# Swapping antibody side chains against a HIT family protein

The surface this binder covers is a patchwork of loops and helices on a HIT family protein from Hyphomicrobiales. Methionine, isoleucine and proline side chains lie among charged ones, many of them acidic. The binder is an antibody Fv. All structures and changes in binding here come from computation, not experiment.

Target: MQLTDAYDPQNIFARILRDEMPSIRVYEDEMTLAFMDIMPQTPGHVLVIPRAASTNFLTISPEDAAAVMSTAHKLAPAVQHAMQAPGFMVAQLNGSAAGQTVPHYHMHIIPRHEGLEMLGHGTQMADMDELAEIAKRIRAALT

Starting binder: VH: EVQLVESGGGLVQPGGSLRLSCAASGFTVSYDLAHWVRQAPGKGLEWVGLILPALGLSIYDPKFQDRATISADNSKNTAYLQMNSLRAEDTAVYYCAREYKMNMDYWGQGTLVTVSS VL: DIQMTQSPSSLSASVGDRVTITCRASRDIENYFNWYQQKPGKAPKVLIYYTNKLAEGVPSRFSGSGSGTDYTLTISSLQPEDFATYYCLQNYLFKFTFGQGTKVEIK

The predicted pose of the binder on its target:
Amino acid sequence: MQLTDAYDPQNIFARILRDEMPSIRVYEDEMTLAFMDIMPQTPGHVLVIPRAASTNFLTISPEDAAAVMSTAHKLAPAVQHAMQAPGFMVAQLNGSAAGQTVPHYHMHIIPRHEGLEMLGHGTQMADMDELAEIAKRIRAALT
Amino acid sequence: EVQLVESGGGLVQPGGSLRLSCAASGFTVSYDLAHWVRQAPGKGLEWVGLILPALGLSIYDPKFQDRATISADNSKNTAYLQMNSLRAEDTAVYYCAREYKMNMDYWGQGTLVTVSS
Amino acid sequence: DIQMTQSPSSLSASVGDRVTITCRASRDIENYFNWYQQKPGKAPKVLIYYTNKLAEGVPSRFSGSGSGTDYTLTISSLQPEDFATYYCLQNYLFKFTFGQGTKVEIK
């Protein structure tokens, strides 16, 4: 996928936004949606997306980018608390050269623990019951 | 128009292997979930597994996980089911189905696998 | 591992009858629940998804209801083409389990 590609409305995040694909949601508002990554790099890996159709950071409006960052800022303490994580990453990847695999702009929140090096790259599916329990803890920590 | 056509069924000896194909047209396999569902003669529907090629994700019912592999070839718009260590109870019609909007909205007509000595 | 208990296993009915088929899940499945119809020698066909949403082209005499663990398919006035086997499916969080089926027979 190239940085200049037109937005592909058939991508899985666009389908999640249209309720055409299942997701384990932890937060949503008029501009953004946040849900659990089902192939997490570490337990508690959350994705934050704009509702607006934007492929990458070059195409997202400043207003939508700010809304995604605001949602990530709100969620990070909840994710940290739910996972008792001593650290976390907030990251975005733009274009396949940087590791973007879904052509809808998204921000990662990835909990980090010492001694737990990247147990899974986004190549292995989580236990869905465990993922739902983590999501419940994240939602309970949001306030 | 959306269509799914299964092939690769037939007679297999116990302990043998099977490779089924699900050729899709009217949609792109890489964008949707493709399911394999089977039905033994006179019995109910049994879910085998799925593939979501966009995530490189295959999911199986636990009873098949050790001997089934579901894959896709996007260049041929085709999904596959490989099953090993076949037994008589694996005799069934095998369906592929597309999932769109969290339901299996298009099904193939199925391919019969008979496991007999 | 989510079990689905579908009842009855079979029933006999006349054209015009109201028919009710139920499924019970072993846990709360949050309305992630479908109904399928299958006629002899044919592939299954979706009737209802997400508990109560009618699939494309399905007649309005079919309806679904339920929540939590208990789900119901209703056919308000049975027609000749409705004699078939009906299966429920739970699809909670990429887990998939069919019920055992309900055969609806004439008379």

H: and L: mark the binder's heavy and light chains, and residues without a prefix belong to the target. Numbering runs sequentially along each chain rather than following an antibody scheme. Each trial modifies the current lead, the best design so far, and is compared with it.

## Trial 1

In CDR-L3, L:Phe94 rests against Pro22, Ile38 and Met125. What does L:p.Phe94Met do?

The swap is predicted to be neutral, and the lead stands. Methionine keeps only Pro22, while L:Leu93 gains Ala132, which may offset the loss.

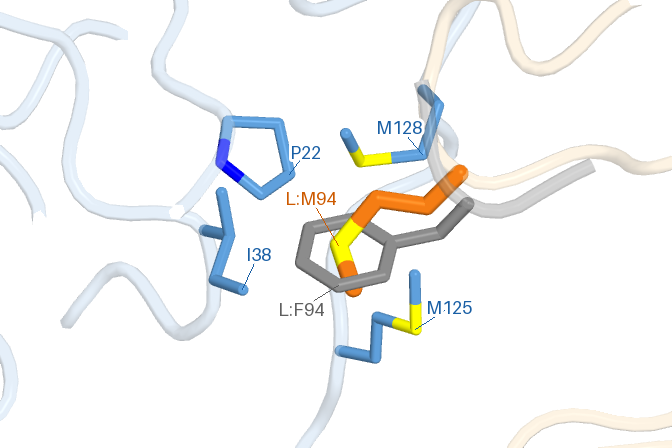
L:p.Phe94Met with Pro22, Ile38, Met125 and Met128, showing the old side chain in gray, the new in orange and target residues in blue. Only one of the repeated predictions is pictured each time, with dashes for its possible hydrogen bonds; the text goes by what most predictions agree on, which may be fewer bonds.

## Trial 2

H:Ile59 of CDR-H2 lies against Met125. How does H:p.Ile59Lys fare?

Predicted affinity falls sharply, and the swap is dropped. The complex cannot be modelled reliably, but a charge probably suits this greasy contact poorly.

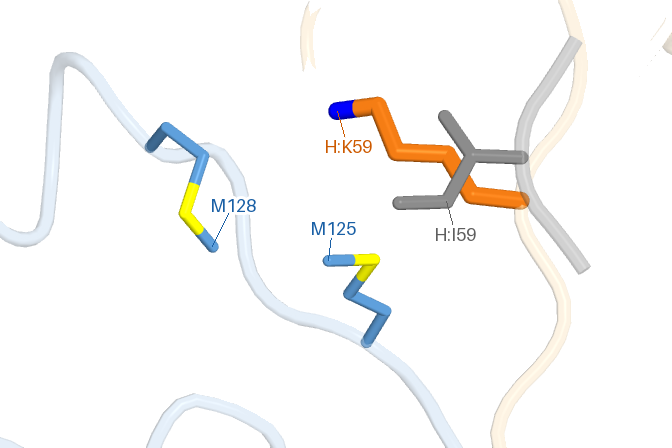
H:p.Ile59Lys with Met125 and Met128.

## Trial 3

L:Lys95 of CDR-L3 forms a salt bridge with Asp129. What follows from L:p.Lys95His?

Predicted affinity is lower, so lysine stays. Shorter and mostly uncharged, histidine leans on Met128 instead, which apparently cannot replace the ion pair.

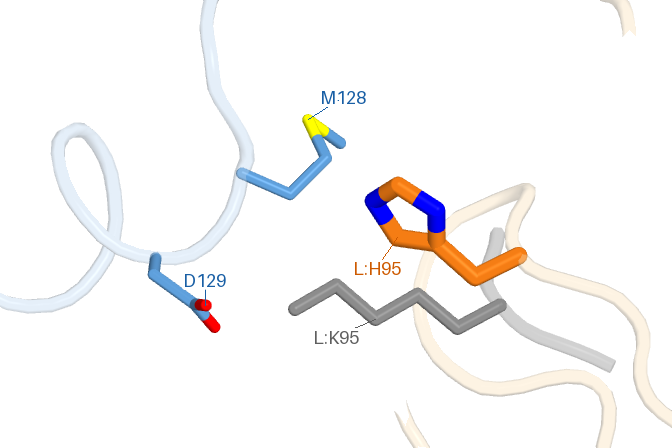
L:p.Lys95His with Met128 and Asp129.

## Trial 4

H:Tyr31 of CDR-H1 touches Gln10 and has a backbone hydrogen bond with Arg15. What is the effect of H:p.Tyr31Asp?

It is predicted to destabilize the complex and is set aside. The backbone bond survives, but the Gln10 contact goes and the new carboxylate sits near Asp8, where repulsion is likely.

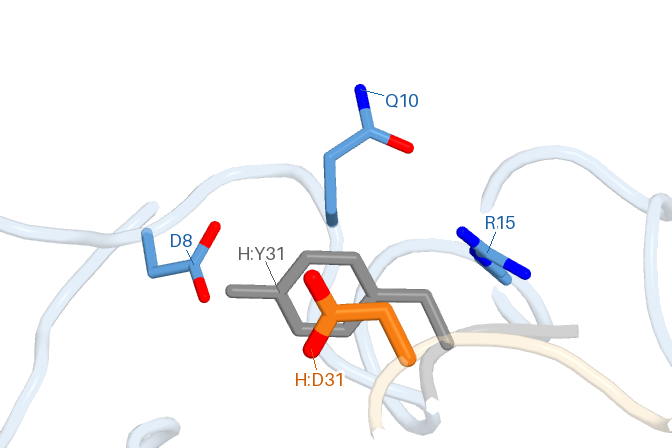
H:p.Tyr31Asp with Asp8, Gln10 and Arg15.

## Trial 5

In CDR-H3, H:Met102 contacts Met21 and Pro22, while H:Met104 has no lasting target contact. L:Phe94 meets Pro22, Ile38 and Met125. How does H:p.Met102His + H:p.Met104Phe + L:p.Phe94Met compare?

The combination outperforms in silico and becomes the current lead. H:His102 hydrogen-bonds to Asp19, H:Phe104 stays off the target, and L:Met94 touches Pro22. Elsewhere, H:Leu33 gains Pro22 and L:Leu93 gains Ala132. The new hydrogen bond is a plausible contributor, but neither heavy-chain swap is tested alone.

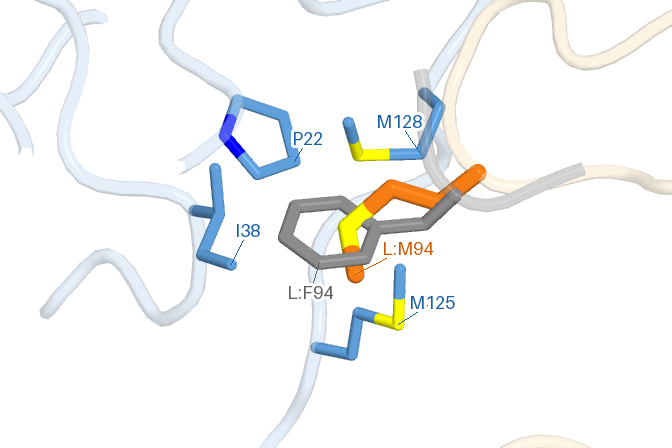
L:p.Phe94Met with Pro22, Ile38, Met125 and Met128.

## Trial 6

In CDR-H1, H:Asp32 pairs with Arg15 and H:Leu33 covers Met21 and Pro22. H:Leu52 of CDR-H2 also meets Met21. What comes of H:p.Asp32Asn + H:p.Leu33Gln + H:p.Leu52Asp?

The set is predicted to be strongly deleterious and is discarded. H:Asn32 only grazes Arg15, and H:Gln33 makes faint contact with Arg15, Met21 and Pro22. H:Asp52 takes over the salt bridge, and H:Leu57 reaches Met39. Losing the nonpolar cover on Met21 may outweigh these gains, though the swaps cannot be judged separately.

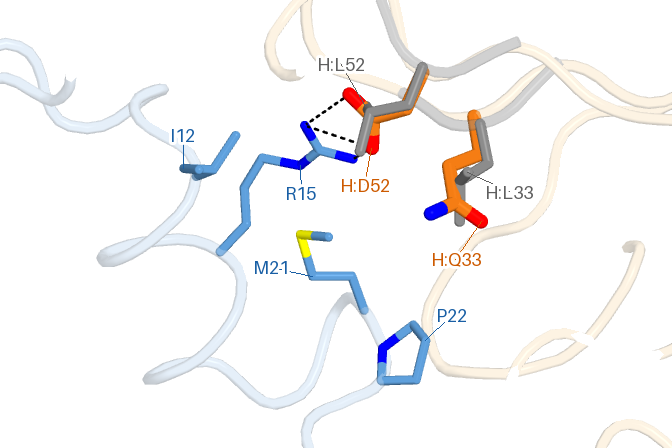
H:p.Leu33Gln and H:p.Leu52Asp with Ile12, Arg15, Met21 and Pro22.

## Trial 7

H:Tyr31 now hydrogen-bonds to Asp8 alongside its Gln10 and Arg15 contacts. What happens with H:p.Tyr31Phe?

Predicted affinity is about the same, and tyrosine stays. Phenylalanine holds no persistent contact and H:Leu33 loses Pro22, while H:Lys101 gains a backbone hydrogen bond with Glu20. The tyrosine's contacts seem dispensable, suggesting that aspartate's problem in trial 4 is its charge.

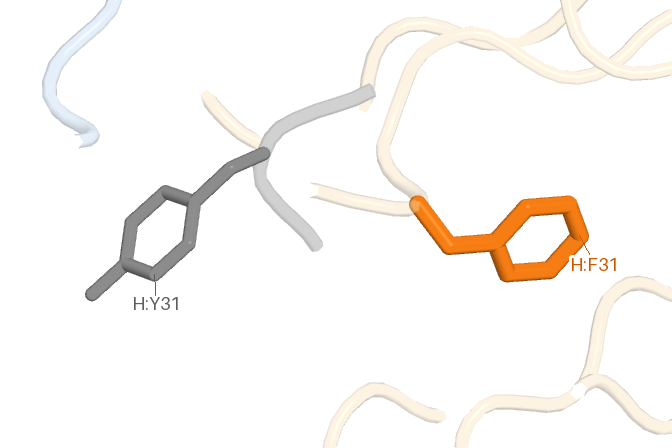
H:p.Tyr31Phe, with the old binder laid onto the new pose and no target residue close enough to draw.

## Trial 8

L:Leu93 of CDR-L3 nestles against Met128, Asp129 and Ala132. What does L:p.Leu93Lys bring?

It underperforms badly in silico and is rejected. No trustworthy pose emerges. Although Asp129 offers an opposite charge, the site probably needs leucine's compact, nonpolar shape.

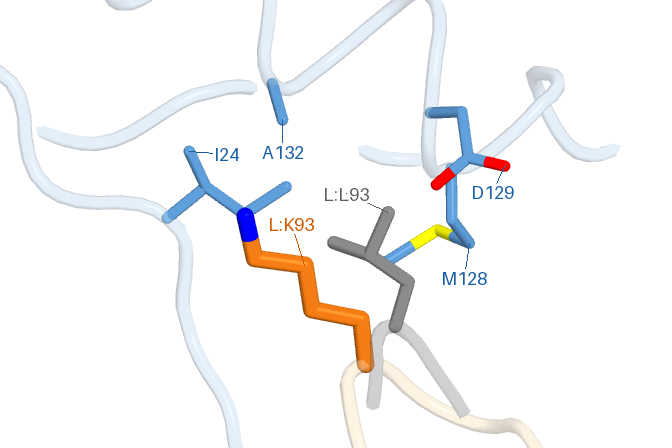
L:p.Leu93Lys with Ile24, Met128, Asp129 and Ala132.

## Trial 9

In the current lead, H:Tyr100 of CDR-H3 lies against Glu20. How does H:p.Tyr100Phe change things?

Predicted affinity increases, and the swap is carried forward. The ring still rests on Glu20, so the contacts do not explain the gain. Perhaps the hydroxyl costs more to strip of water than it returns.

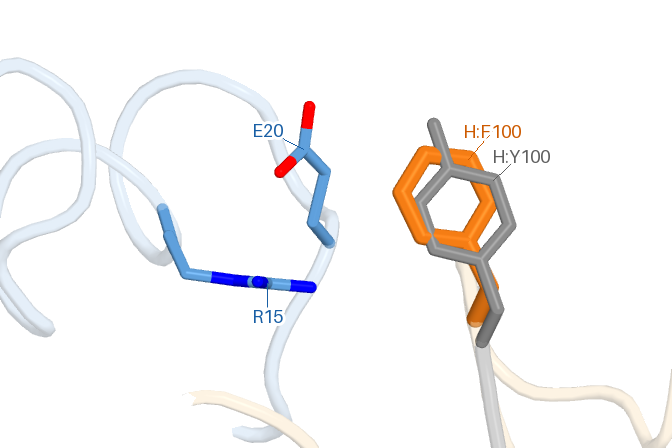
H:p.Tyr100Phe with Arg15 and Glu20.

## Trial 10

With L:Leu93 still against Met128, Asp129 and Ala132, what is the result of L:p.Leu93Met?

Predicted affinity is much lower, so leucine remains. Methionine touches Ile24 and Ala132 but loses Met128 and Asp129, while H:His102 picks up Pro22. Being nonpolar seems insufficient here, and leucine's branched shape may matter.

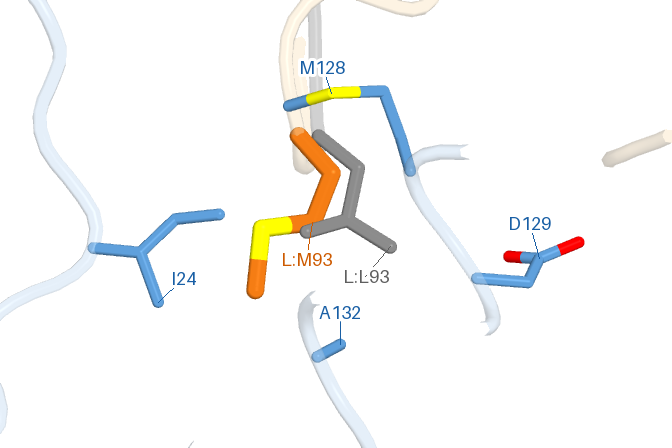
L:p.Leu93Met with Ile24, Met128, Asp129 and Ala132.

## Trial 11

H:Asp32 pairs with Arg15. H:Phe100 and H:Lys101 both lie on Glu20, the lysine adding a hydrogen bond between backbones. Where does H:p.Asp32Glu + H:p.Phe100Asp + H:p.Lys101Tyr leave the design?

The set is predicted to be deleterious and is not kept. H:Glu32 and H:Asp100 both form salt bridges with Arg15. H:Tyr101 preserves the lysine's contacts and adds a hydrogen bond to Glu20, and H:Tyr31 gains Asn11. However, H:Asp100 puts negative charge beside Glu20, a possible cause that this trial does not isolate.

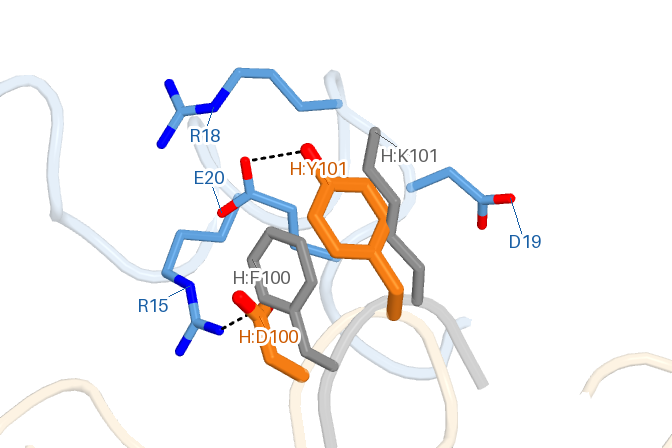
H:p.Lys101Tyr and H:p.Phe100Asp with Arg15, Arg18, Asp19 and Glu20.

## Trial 12

H:Phe100 rests on Glu20. How does H:p.Phe100Met compare?

The predicted effect is neutral, and the lead keeps phenylalanine. Methionine makes the same contact, suggesting that nonpolar bulk matters more here than an aromatic ring.

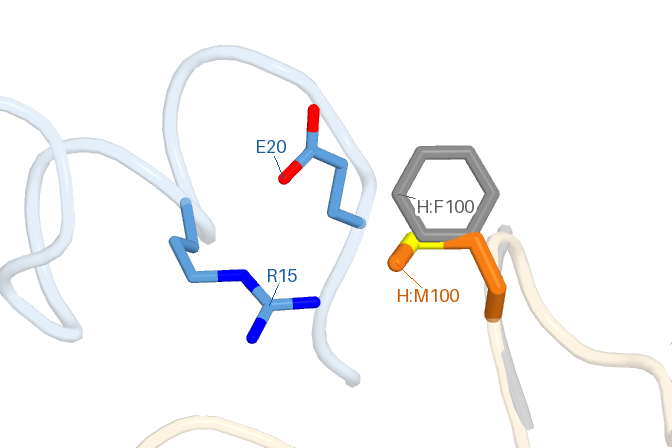
H:p.Phe100Met with Arg15 and Glu20.

## Trial 13

H:Leu52 touches Ile12 and Met21, L:Arg27 of CDR-L1 pairs with Asp129, and L:Leu93 meets Met128, Asp129 and Ala132. What does H:p.Leu52Glu + L:p.Arg27Ile + L:p.Leu93Lys do?

It is predicted to destabilize the complex severely and is abandoned. The binding pose is uncertain. L:p.Leu93Lys alone is enough for a large predicted loss in trial 8, so little can be concluded about the other swaps.

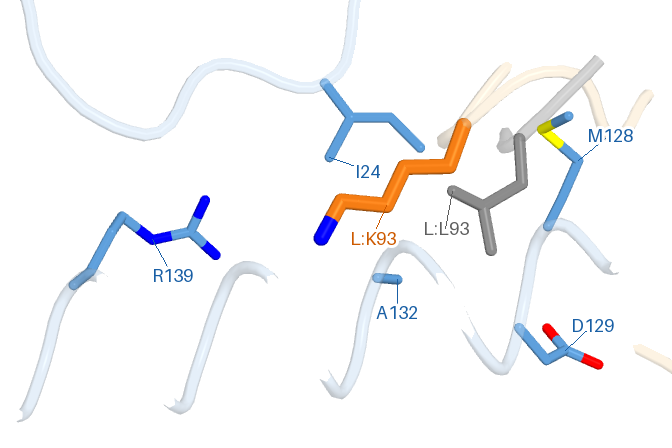
L:p.Leu93Lys with Ile24, Met128, Asp129, Ala132 and Arg139.

## Trial 14

L:Leu93 retains its contacts with Met128, Asp129 and Ala132. What about L:p.Leu93Pro?

Predicted affinity decreases steeply, leaving the lead unchanged. Proline reaches only Ile24, and L:Tyr92 takes up Ala132. The short ring probably underfills the site and may constrain the loop, again pointing to shape.

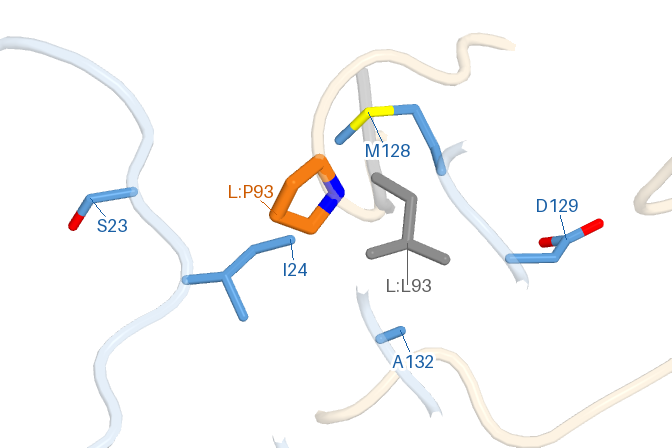
L:p.Leu93Pro with Ser23, Ile24, Met128, Asp129 and Ala132.

## Trial 15

H:Leu52 contacts Ile12 and Met21, H:Phe100 lies on Glu20, and H:His102 hydrogen-bonds to Asp19. What follows from H:p.Leu52Phe + H:p.Phe100His + H:p.His102Met?

This variant underperforms by a wide margin in silico and is dropped. Its placement on the target is unreliable. Crowding at H:52, polarity at H:100 or loss of the Asp19 bond could each contribute.

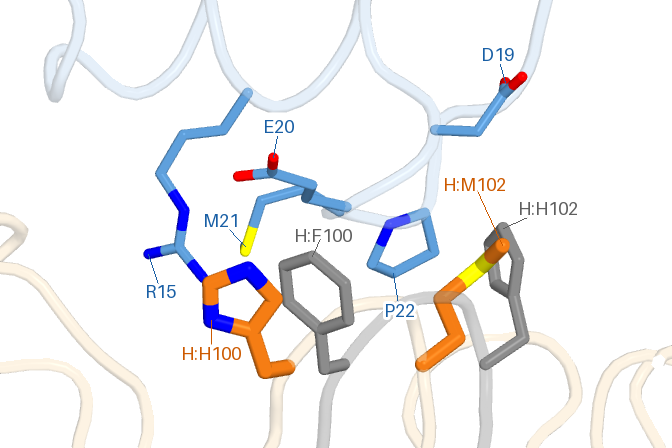
H:p.His102Met and H:p.Phe100His with Arg15, Asp19, Glu20, Met21 and Pro22.

## Trial 16

L:Phe96 of CDR-L3 makes no sustained contact with the target. What is the effect of L:p.Phe96Tyr?

The swap is predicted to be beneficial and joins the current lead. Tyrosine just brushes Pro22, which hardly explains the gain. Its hydroxyl might help position neighbouring loops.

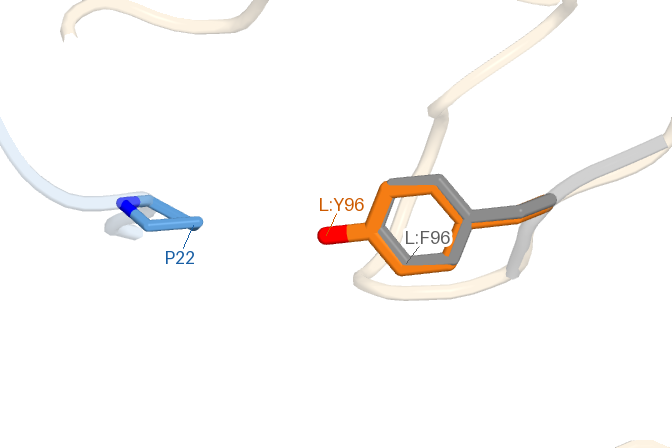
L:p.Phe96Tyr with Pro22.

## Trial 17

H:Gly56 of CDR-H2 has no regular target contact. How does H:p.Gly56Asn fare?

Predicted affinity is essentially unchanged, and glycine stays. Asparagine also remains clear of the target, which probably explains the tolerance.

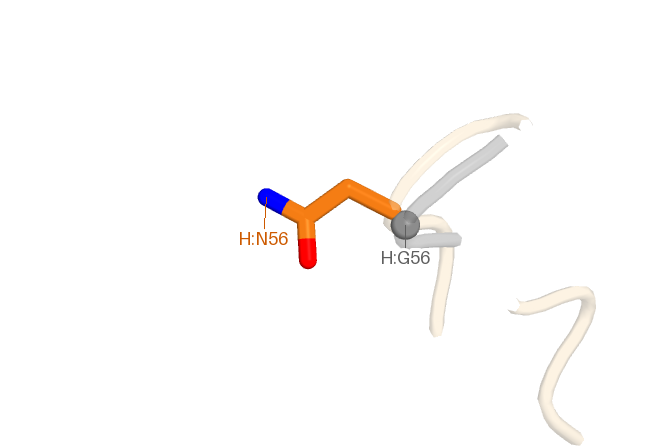
H:p.Gly56Asn, with no target residue close enough to draw.

## The resulting design

The best design is the lead from trial 16, carrying H:p.Tyr100Phe + H:p.Met102His + H:p.Met104Phe + L:p.Phe94Met + L:p.Phe96Tyr. Its predicted affinity is far higher than the starting binder's, and its interface is modelled with confidence.

Final binder: VH: EVQLVESGGGLVQPGGSLRLSCAASGFTVSYDLAHWVRQAPGKGLEWVGLILPALGLSIYDPKFQDRATISADNSKNTAYLQMNSLRAEDTAVYYCAREFKHNFDYWGQGTLVTVSS VL: DIQMTQSPSSLSASVGDRVTITCRASRDIENYFNWYQQKPGKAPKVLIYYTNKLAEGVPSRFSGSGSGTDYTLTISSLQPEDFATYYCLQNYLMKYTFGQGTKVEIK

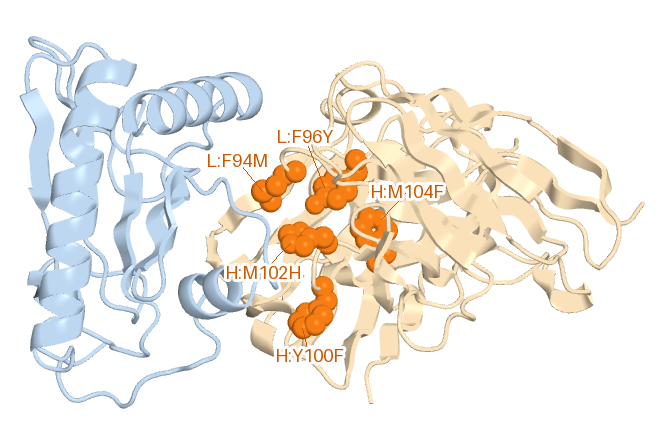
The whole final complex, with the target in pale blue, the binder in pale orange and side chains that differ from the start as orange spheres.

## What this target wants

The predictions favor nonpolar side chains over the target's greasy patches. The clearest case is leucine at L:93, against Ile24, Met128 and Ala132, where lysine, methionine and proline all bring large predicted losses. Isoleucine at H:59 suits Met125 far better than lysine does. Leucines at H:33 and H:52 cover Met21, although they are only changed in combinations. L:94 accepts phenylalanine or methionine beside Pro22.

Among the polar contacts, the predictions favor lysine at L:95 opposite Asp129. The best design also pairs L:Arg27 with Asp129, H:Asp32 with Arg15 and H:His102 with Asp19, though none is tested alone. Against Glu20, H:100 does best with phenylalanine or methionine. Tyrosine is preferred to phenylalanine at L:96, for unclear reasons.

The models argue against charging the nonpolar contacts, reshaping L:Leu93, and placing acidic side chains near Asp8 or, less certainly, Glu20.